The starting design is a nanobody modelled against a CdiI immunity protein domain-containing protein from Actinomycetes. It sits across several helices and nearby loops, touching them with all three CDR loops and part of its framework.

Target: MALRPQVRDLVDAGPFPDEDADEESFERVERLLDRITKPVTDEEAQALATVFGPDDCYGMSWTLLHLIETAPGARTARYPAHPENPWRELLNNRVQAAGEH

Starting binder: QVQLVESGGGLVQPGGSLRLSCVASGFTFSTNRWIEVGWFRQAPGKEREGLSLISEGRRSYTSYSDSVKGRFTISRDNAKNTVYLQMNSLKPEDTAVYYCVAWRVTRTGANTYWGQGTQVTVSS

Predicted starting complex, target first:
Amino acid sequence: MALRPQVRDLVDAGPFPDEDADEESFERVERLLDRITKPVTDEEAQALATVFGPDDCYGMSWTLLHLIETAPGARTARYPAHPENPWRELLNNRVQAAGEH
Amino acid sequence: QVQLVESGGGLVQPGGSLRLSCVASGFTFSTNRWIEVGWFRQAPGKEREGLSLISEGRRSYTSYSDSVKGRFTISRDNAKNTVYLQMNSLKPEDTAVYYCVAWRVTRTGANTYWGQGTQVTVSS
Repeated sequence: MALRPQVRDLVDAGPFPDEDADEESFERVERLLDRITKPVTDEEAQALATVFGPDDCYGMSWTLLHLIETAPGARTARYPAHPENPWRELLNNRVQAAGEH
Repeated sequence: QVQLVESGGGLVQPGGSLRLSCVASGFTFSTNRWIEVGWFRQAPGKEREGLSLISEGRRSYTSYSDSVKGRFTISRDNAKNTVYLQMNSLKPEDTAVYYCVAWRVTRTGANTYWGQGTQVTVSS
């Protein structure tokens, strides 16, 4: 409902490829990610959190994390944990860091 | 064992400059795309505020909060395993404890490491 087409296109491409994937897979995801303008909405941030793959994907996972954190509700968001996806755990840790000290 | 140690804080007059350092041990910034480093600050009675980030992303990445953009510059010296925050045009509202933070991701989890903080006081 509230996903812009450029966000939906990346979400539909699925999780980021593992770093051993072919160059075309990497380049496709990079182009999709580059189309998304900041900020994202809170709904878009939740959808984008499903896109993290198993590793840092040549730094694209950091770019995705930074994009997600542009959402207006980023400081209070909670992303469902996934045992094999440390990037969602990282997002939640960054939320907690903003609220504590 | 990972440690972050800040230094370079102190007392400075409005309009002055300081450079903070964050020295890491237990891992290496320069060769690990799995690490992001940042600076936060906390003034008495206020929430912790994120100021700036640096990482190796697809390209070198830096960001700044609106409150410091144009006055503060984050940088990294890989040979010294150190991240800096150059603070120019300091104002009394910049008075706070400044913290270095690192986020490290592995395939099995994510960790957050905080330094002890260094006090910056901007006062005439």

Numbering runs sequentially along each chain, rather than by an antibody scheme. In the binder, R33 of CDR1 and R58 of CDR2 pair with acidic target residues, while E36 reaches target W62, H66 and R94. Binder CDR3 residues W103, V105 and A110 gather around target L90. All structures here are computed, and every verdict on binding is a prediction drawn from a modelled interface, not a measurement.

Substitutions are always in the binder, and each mutant is built on the running best and compared with it.

Does Y61->R + V105->I + G109->A help, hurt or make no difference? Y61 rests against target H66, V105 against target W62, P86, W87 and L90, and G109 grazes target P86 and E89. It is predicted to hurt. R61 trades the H66 contact for a hydrogen bond to target T63, and I105 loses W62. Reduced packing may be the cost, though no substitution is tested alone.

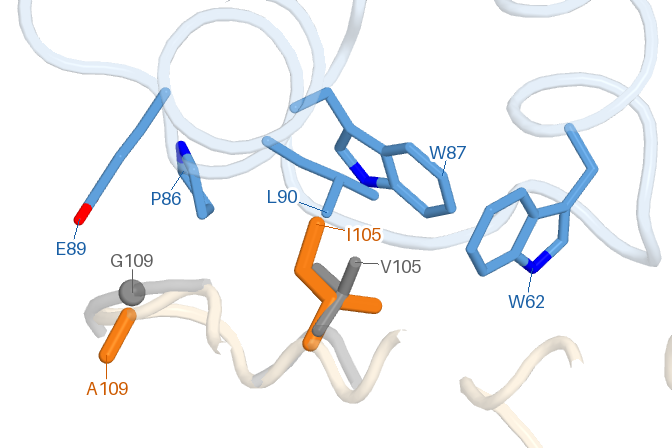
V105->I + G109->A near target W62, P86, W87 and L90, with old side chains gray, new ones orange and target residues blue. Here and below, any dashes link polar atoms that lie close in one sampled model; some don't hold up in repeat predictions, and the text doesn't count them.

Does W103->F + G109->S strengthen the binder's hold? W103 lies against target L90 and R94, and G109 skims target P86 and E89. Yes, predicted binding strengthens, and this becomes the running best. F103 keeps both contacts and adds target A97, which binder F40 now also meets. Binder R107 gains packing with target D55, although V105 loses target W62. S109 remains peripheral, so a better fit of the smaller ring is plausible but unproven.

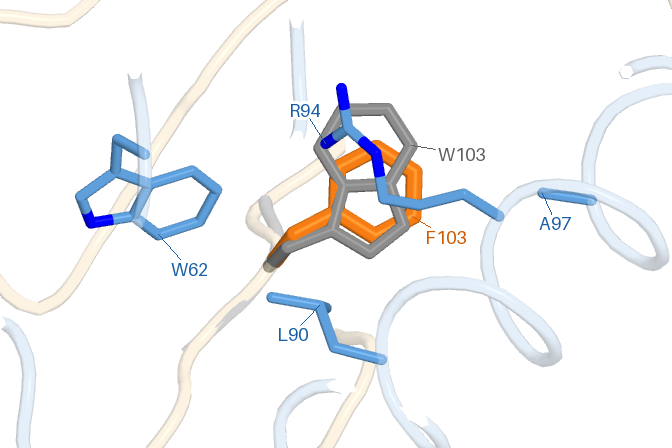
W103->F beside target W62, L90, R94 and A97.

What happens to binding with Y61->S + F103->D + V105->L? Y61 touches target H66, while F103 and V105 together cover target P86, W87, L90, R94 and A97. Predicted binding falls sharply, and the model cannot place the binder reliably. Removing two aromatic rings and putting a charge against a largely nonpolar patch could explain it.

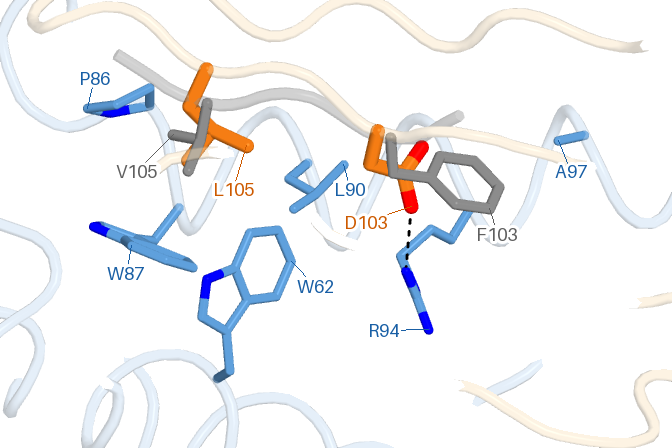
V105->L + F103->D with target W87, L90, R94 and A97.

Would R33->S + W34->Y + I35->A be preferred over the running best? R33 forms salt bridges with target E19 and D56, leans on target D56 and Y58, and has a backbone hydrogen bond to target W62. W34 covers target D55 and D56, and I35 brushes W62. No, the running best is predicted to bind better. Y34 keeps D56 and hydrogen bonds to E19, perhaps too little compensation for S33 having no stable contact.

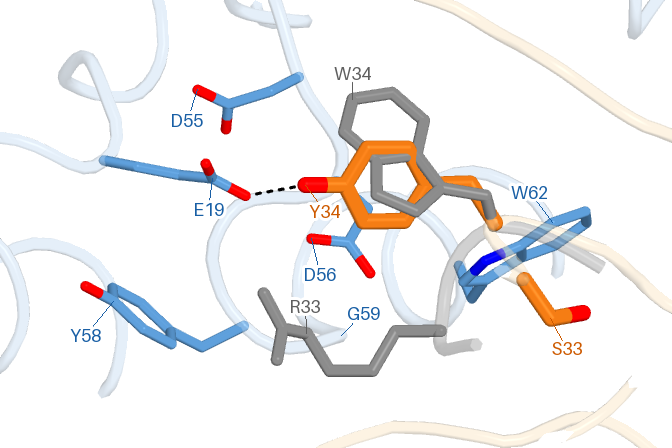
W34->Y + R33->S near target E19, D55, D56 and Y58.

True or false: would W34->K + V37->L + S55->Y outperform the running best? W34 lies on target D55 and D56, V37 has no lasting target contact, and S55 just reaches target H66. True, by prediction, and all three are carried forward. Y55 now presses against target W62, K34 keeps D56, and L37 stays off the interface. Binder R58 also meets target Y58. Both the added aromatic packing and a positive charge near an acidic loop may contribute.

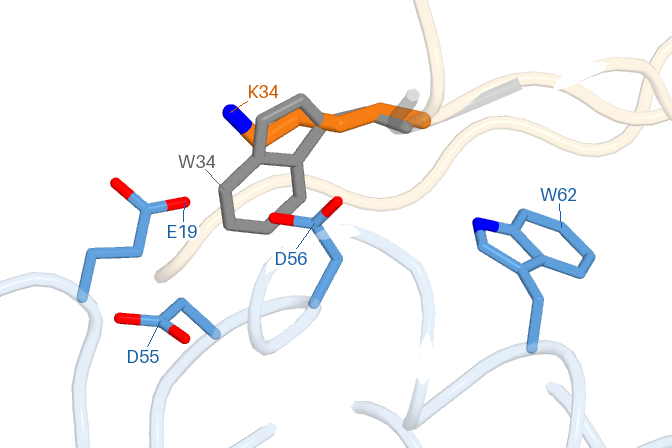
W34->K near target E19, D55, D56 and W62.

Is I35->A + S60->R helpful, harmful or neutral? I35 only grazes target W62, and S60 has no steady partner on the target. It is very harmful in the prediction. A35 still grazes W62 and R60 finds no partner, so the contacts do not explain the drop.

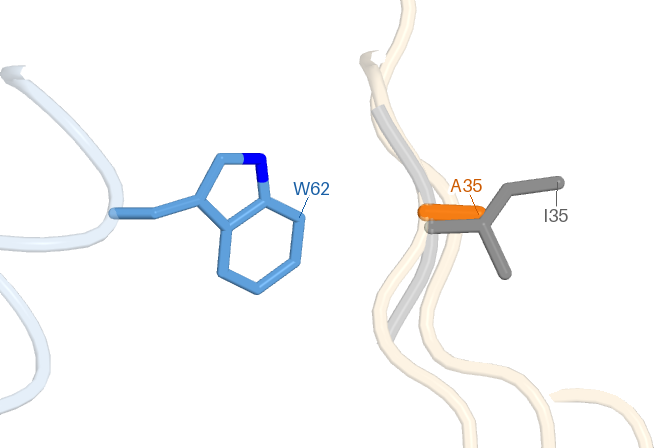
I35->A beside target W62.

Does R33->L + T108->D + A110->W tighten the hold? R33 bridges to target E19 and D56, and T108 brushes target P86. A110 sits against target E89 and L90, with a backbone hydrogen bond to target N93. No, predicted binding weakens. L33 and D108 make no stable contacts, while W110 spreads over P86, E89 and N93 but loses the hydrogen bond and L90. The extra bulk apparently does not repay these losses.

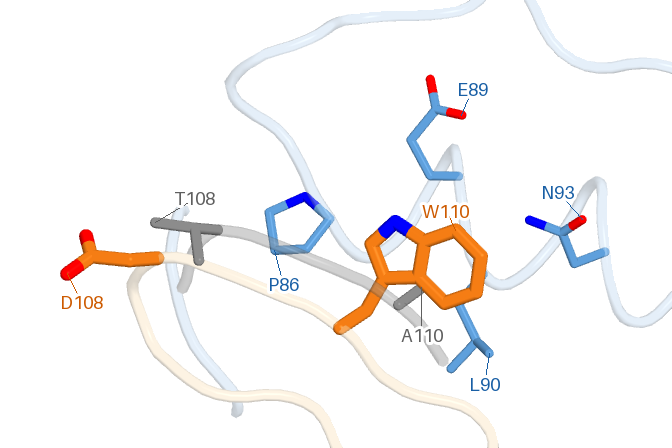
A110->W + T108->D near target P86, E89, L90 and N93.

What does I35->L + R59->F + R107->Y do to binding? I35 skims target W62, R59 forms salt bridges with target E30 and D34, and R107 with target E19 and D55. Binding is predicted to decrease. L35 changes little, F59 lies against target E30, G59 and M60, and Y107 only brushes target P54 and P86. Giving up charge pairs at two acidic patches at once is a likely cost.

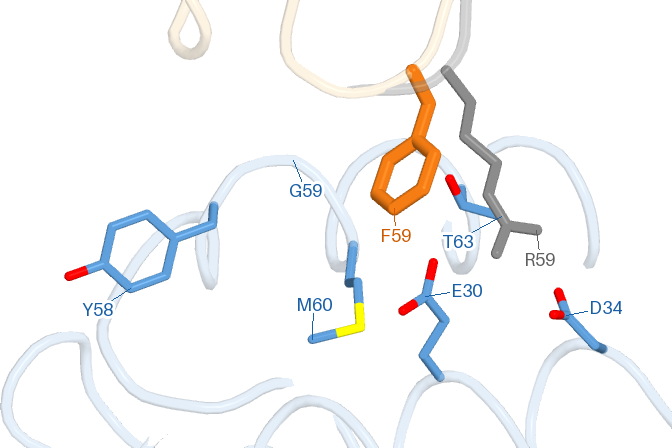
R59->F near target E30, D34, G59 and M60.

Would E36->V + R59->F + A110->G engage the target better? E36 touches target W62, hydrogen bonds to target H66 and forms a salt bridge with target R94. R59 pairs with target E30 and D34, and A110 meets target E89, L90 and N93. No, the running best is predicted to bind far better. No dependable pose emerges, possibly because contacts are disturbed in all three loops.

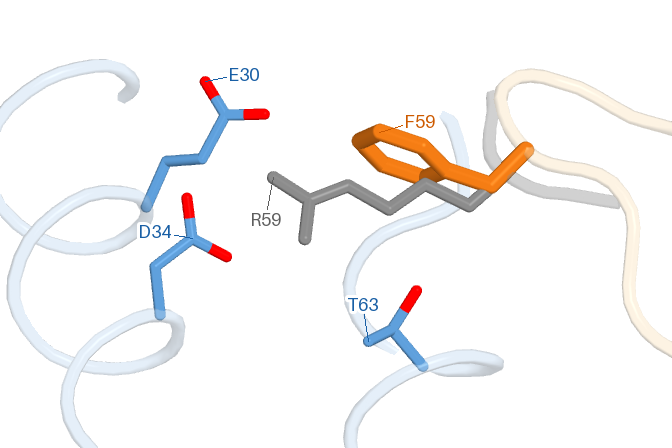
R59->F overlaid on the earlier design's pose, with target E30, D34 and T63.

Is it true that R33->K + I35->M + R58->Y would beat the running best? R33 pairs with target E19 and D56, I35 grazes target W62, and R58 bridges to target E30 and leans on target Y58. False, the prediction is roughly a tie, and the running best stays. K33 keeps only the backbone hydrogen bond to W62, and M35 remains marginal. The binder's new tyrosine hydrogen bonds to E30 and contacts target F26, G59 and M60, which may offset the lost salt bridges.

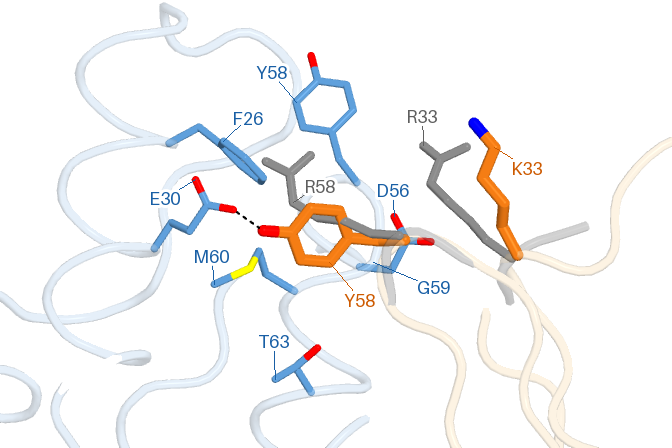
R58->Y + R33->K near target F26, E30, D56 and M60.

How does L53->Y + Y61->F + R107->K rate? L53 just reaches target R94, Y61 rests on target H66, and R107 pairs with target E19 and D55. It hurts predicted binding. Y53 settles against H66 and R94, and F61 keeps H66, but K107 forms neither salt bridge. With contacts both gained and lost, the cause is unclear.

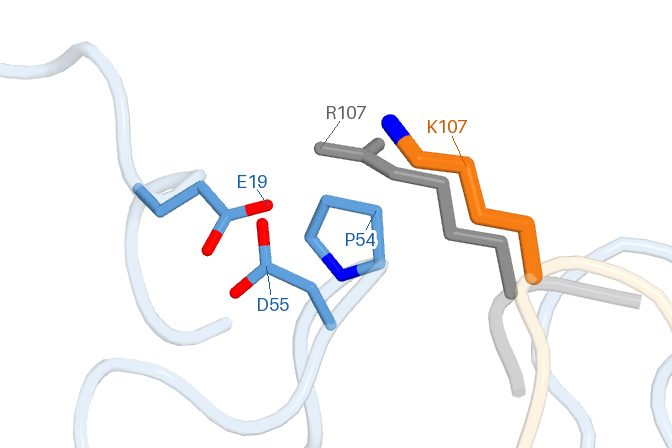
R107->K near target E19, P54 and D55.

Does R33->S + I35->A give a firmer grip? R33 engages target E19, D56, Y58 and W62, while I35 brushes W62. No, the modelled grip is weaker. S33 merely skims D56, without the salt bridges or backbone hydrogen bond, and A35 still brushes W62. Every mutant containing I35->A has fared worse, suggesting that the larger side chain supports the shape of CDR1, though it is never changed alone.

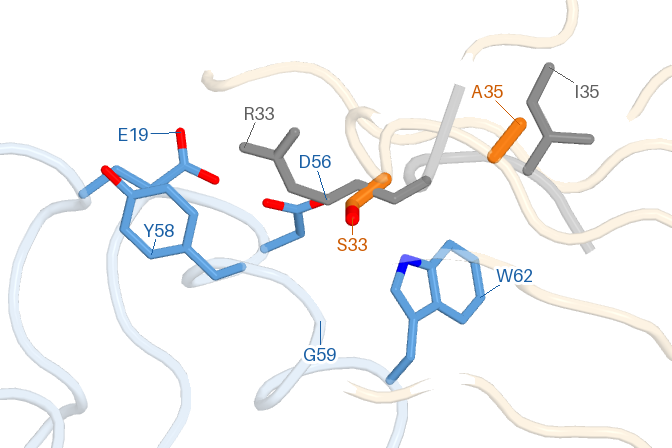
R33->S + I35->A near target E19, D56, Y58 and W62.

What happens if R33->A + R107->L is introduced? Both arginines pair with target E19, R33 also with target D56 and R107 with target D55. Predicted binding stays about level, so the running best is unchanged. A33 retains the backbone hydrogen bond to target W62, L107 lies against D55, and binder A110 gains a backbone hydrogen bond to target E89. These salt bridges therefore seem dispensable, and their loss alone is a poor explanation for earlier declines.

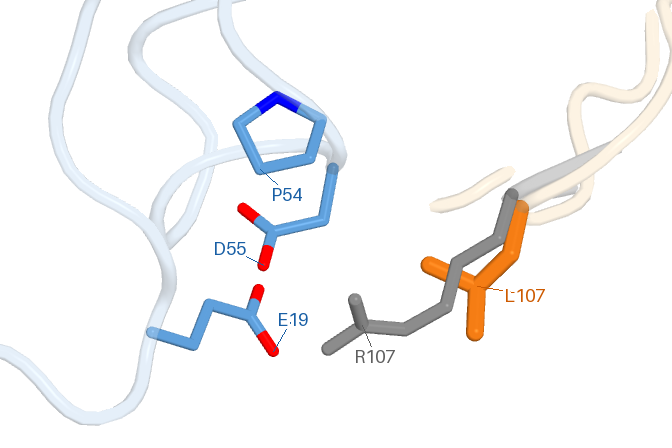
R107->L near target E19, P54 and D55.

Would E36->Y + Y61->F + A110->G be the preferred binder? E36 contacts target W62, H66 and R94, Y61 shares H66, and A110 meets target E89, L90 and N93. No, the prediction strongly favors the running best. The mutant has no trustworthy pose. Tyrosine cannot reproduce the glutamate's salt bridge and may crowd its site, while glycine could loosen CDR3.

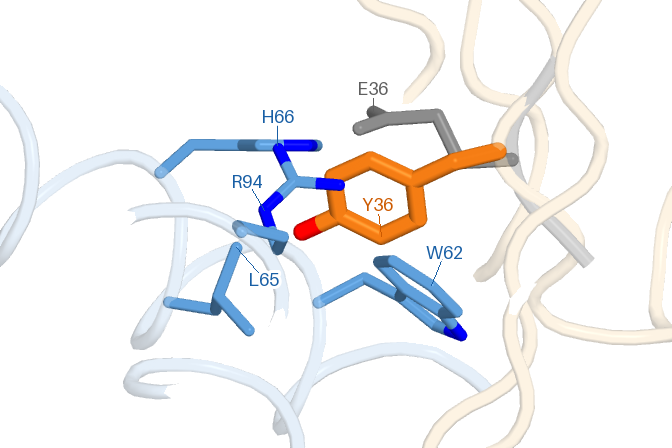
E36->Y overlaid on the earlier design's pose, with target W62, H66 and R94.

True or false: would L53->E + F103->K come out ahead? L53 grazes target R94, and F103 covers target L90, R94 and A97. False, it is predicted to fall far behind. The binder shifts, with E53 hydrogen bonding to target H66 and K103 lying on target W62, close to the positive R94. Binder E36 loses its bridge to R94, and binder F40 leaves target A97 and A98. Charge repulsion and lost nonpolar packing probably both matter.

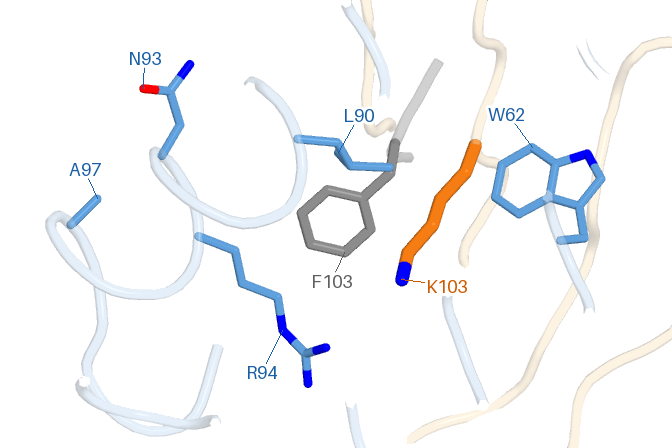
F103->K near target W62, L90, R94 and A97.

Does I35->V + E36->T help, hurt or change nothing? I35 skims target W62, while E36 rests on W62, hydrogen bonds to target H66 and bridges to target R94. It is predicted to hurt badly, and the binder finds no reliable placement. Threonine is short and uncharged, so it probably cannot stand in for the glutamate. The same collapse accompanies all three replacements of E36, which points to that position, although V35 may contribute here.

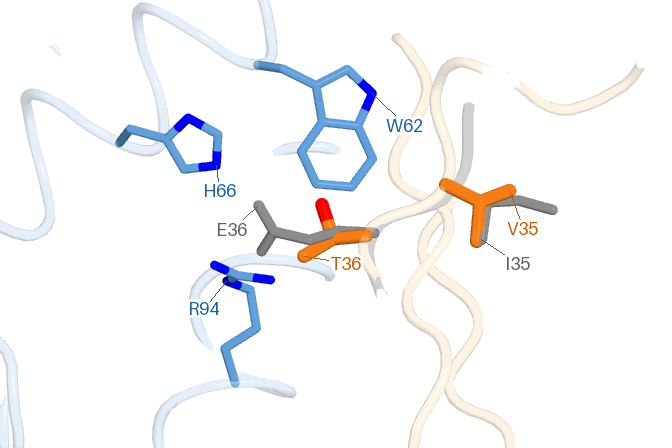
E36->T + I35->V overlaid on the earlier design's pose, with target W62, H66 and R94.

Does R33->P + Y55->S + F103->W strengthen the hold on the target? R33 engages target E19, D56, Y58 and W62, Y55 rests on W62, and F103 on target L90, R94 and A97. No, binding is expected to weaken. The pose moves, and although P33 keeps a backbone hydrogen bond to W62, S55 loses that residue and W103 misses A97. Undoing two earlier substitutions may be responsible, but proline could also contribute.

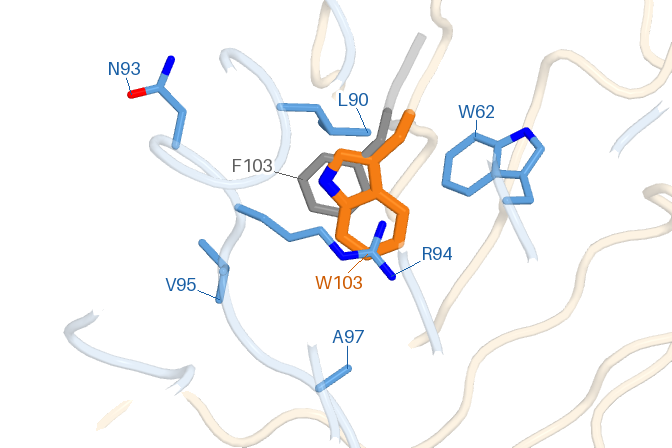
F103->W near target W62, L90, R94 and A97.

What becomes of binding with R33->V + F103->Y + R107->K? R33 pairs with target E19 and D56, F103 covers target L90, R94 and A97, and R107 bridges to target E19 and D55. Predicted binding decreases. V33 has no lasting contact, Y103 exchanges A97 for target W62, and K107 touches D55 without either salt bridge. Binder W114 also leaves A97. Poorer coverage of A97 and the missing backbone hydrogen bond at position 33 are both plausible causes.

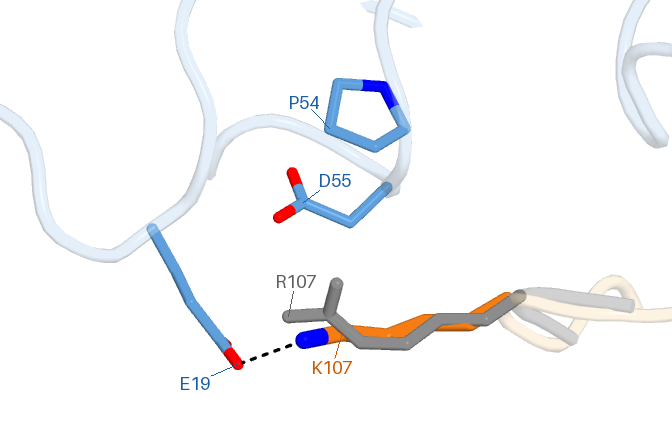
R107->K near target E19, P54 and D55.

The overall best design carries W103->F + G109->S together with W34->K + V37->L + S55->Y. It is predicted to bind far better than the starting design, with moderate confidence in its modelled interface.

Final binder: QVQLVESGGGLVQPGGSLRLSCVASGFTFSTNRKIELGWFRQAPGKEREGLSLIYEGRRSYTSYSDSVKGRFTISRDNAKNTVYLQMNSLKPEDTAVYYCVAFRVTRTSANTYWGQGTQVTVSS

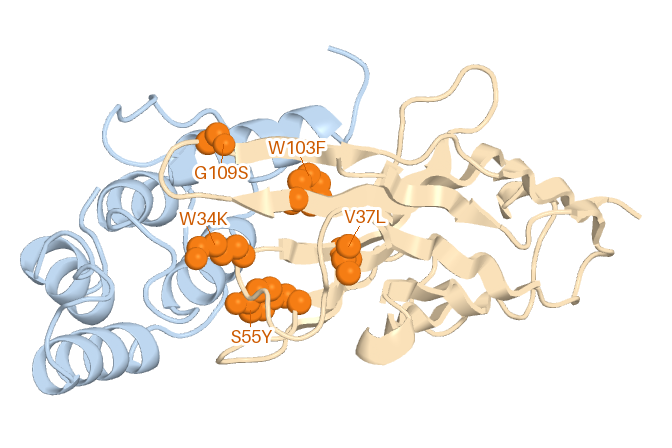
The whole final complex, with the target pale blue, the binder pale orange and the side chains that differ from the start as orange spheres.

What does this target want from a binder? Since no substitution is tested alone, the answer is inferred from patterns. Most clearly, the predictions favor glutamate at binder position 36, linking target W62, H66 and R94, and phenylalanine at 103, covering target L90, R94 and A97. Around that core, they favor binder tyrosines at 55 and 61, against target W62 and H66 respectively, and small nonpolar side chains at 105 and 110 beside target L90.

Toward the target's acidic patches, the best design presents positive side chains at 33, 34, 58, 59 and 107, but not every charge appears necessary. Mutants with alanine at 33 and leucine at 107, or with tyrosine at 58, hold level in the predictions, and both keep the backbone hydrogen bond from position 33 to target W62. The predictions argue against losing that bond, replacing binder E36, putting either charge at 103, shrinking binder I35 to alanine, or swapping binder A110 for glycine or tryptophan.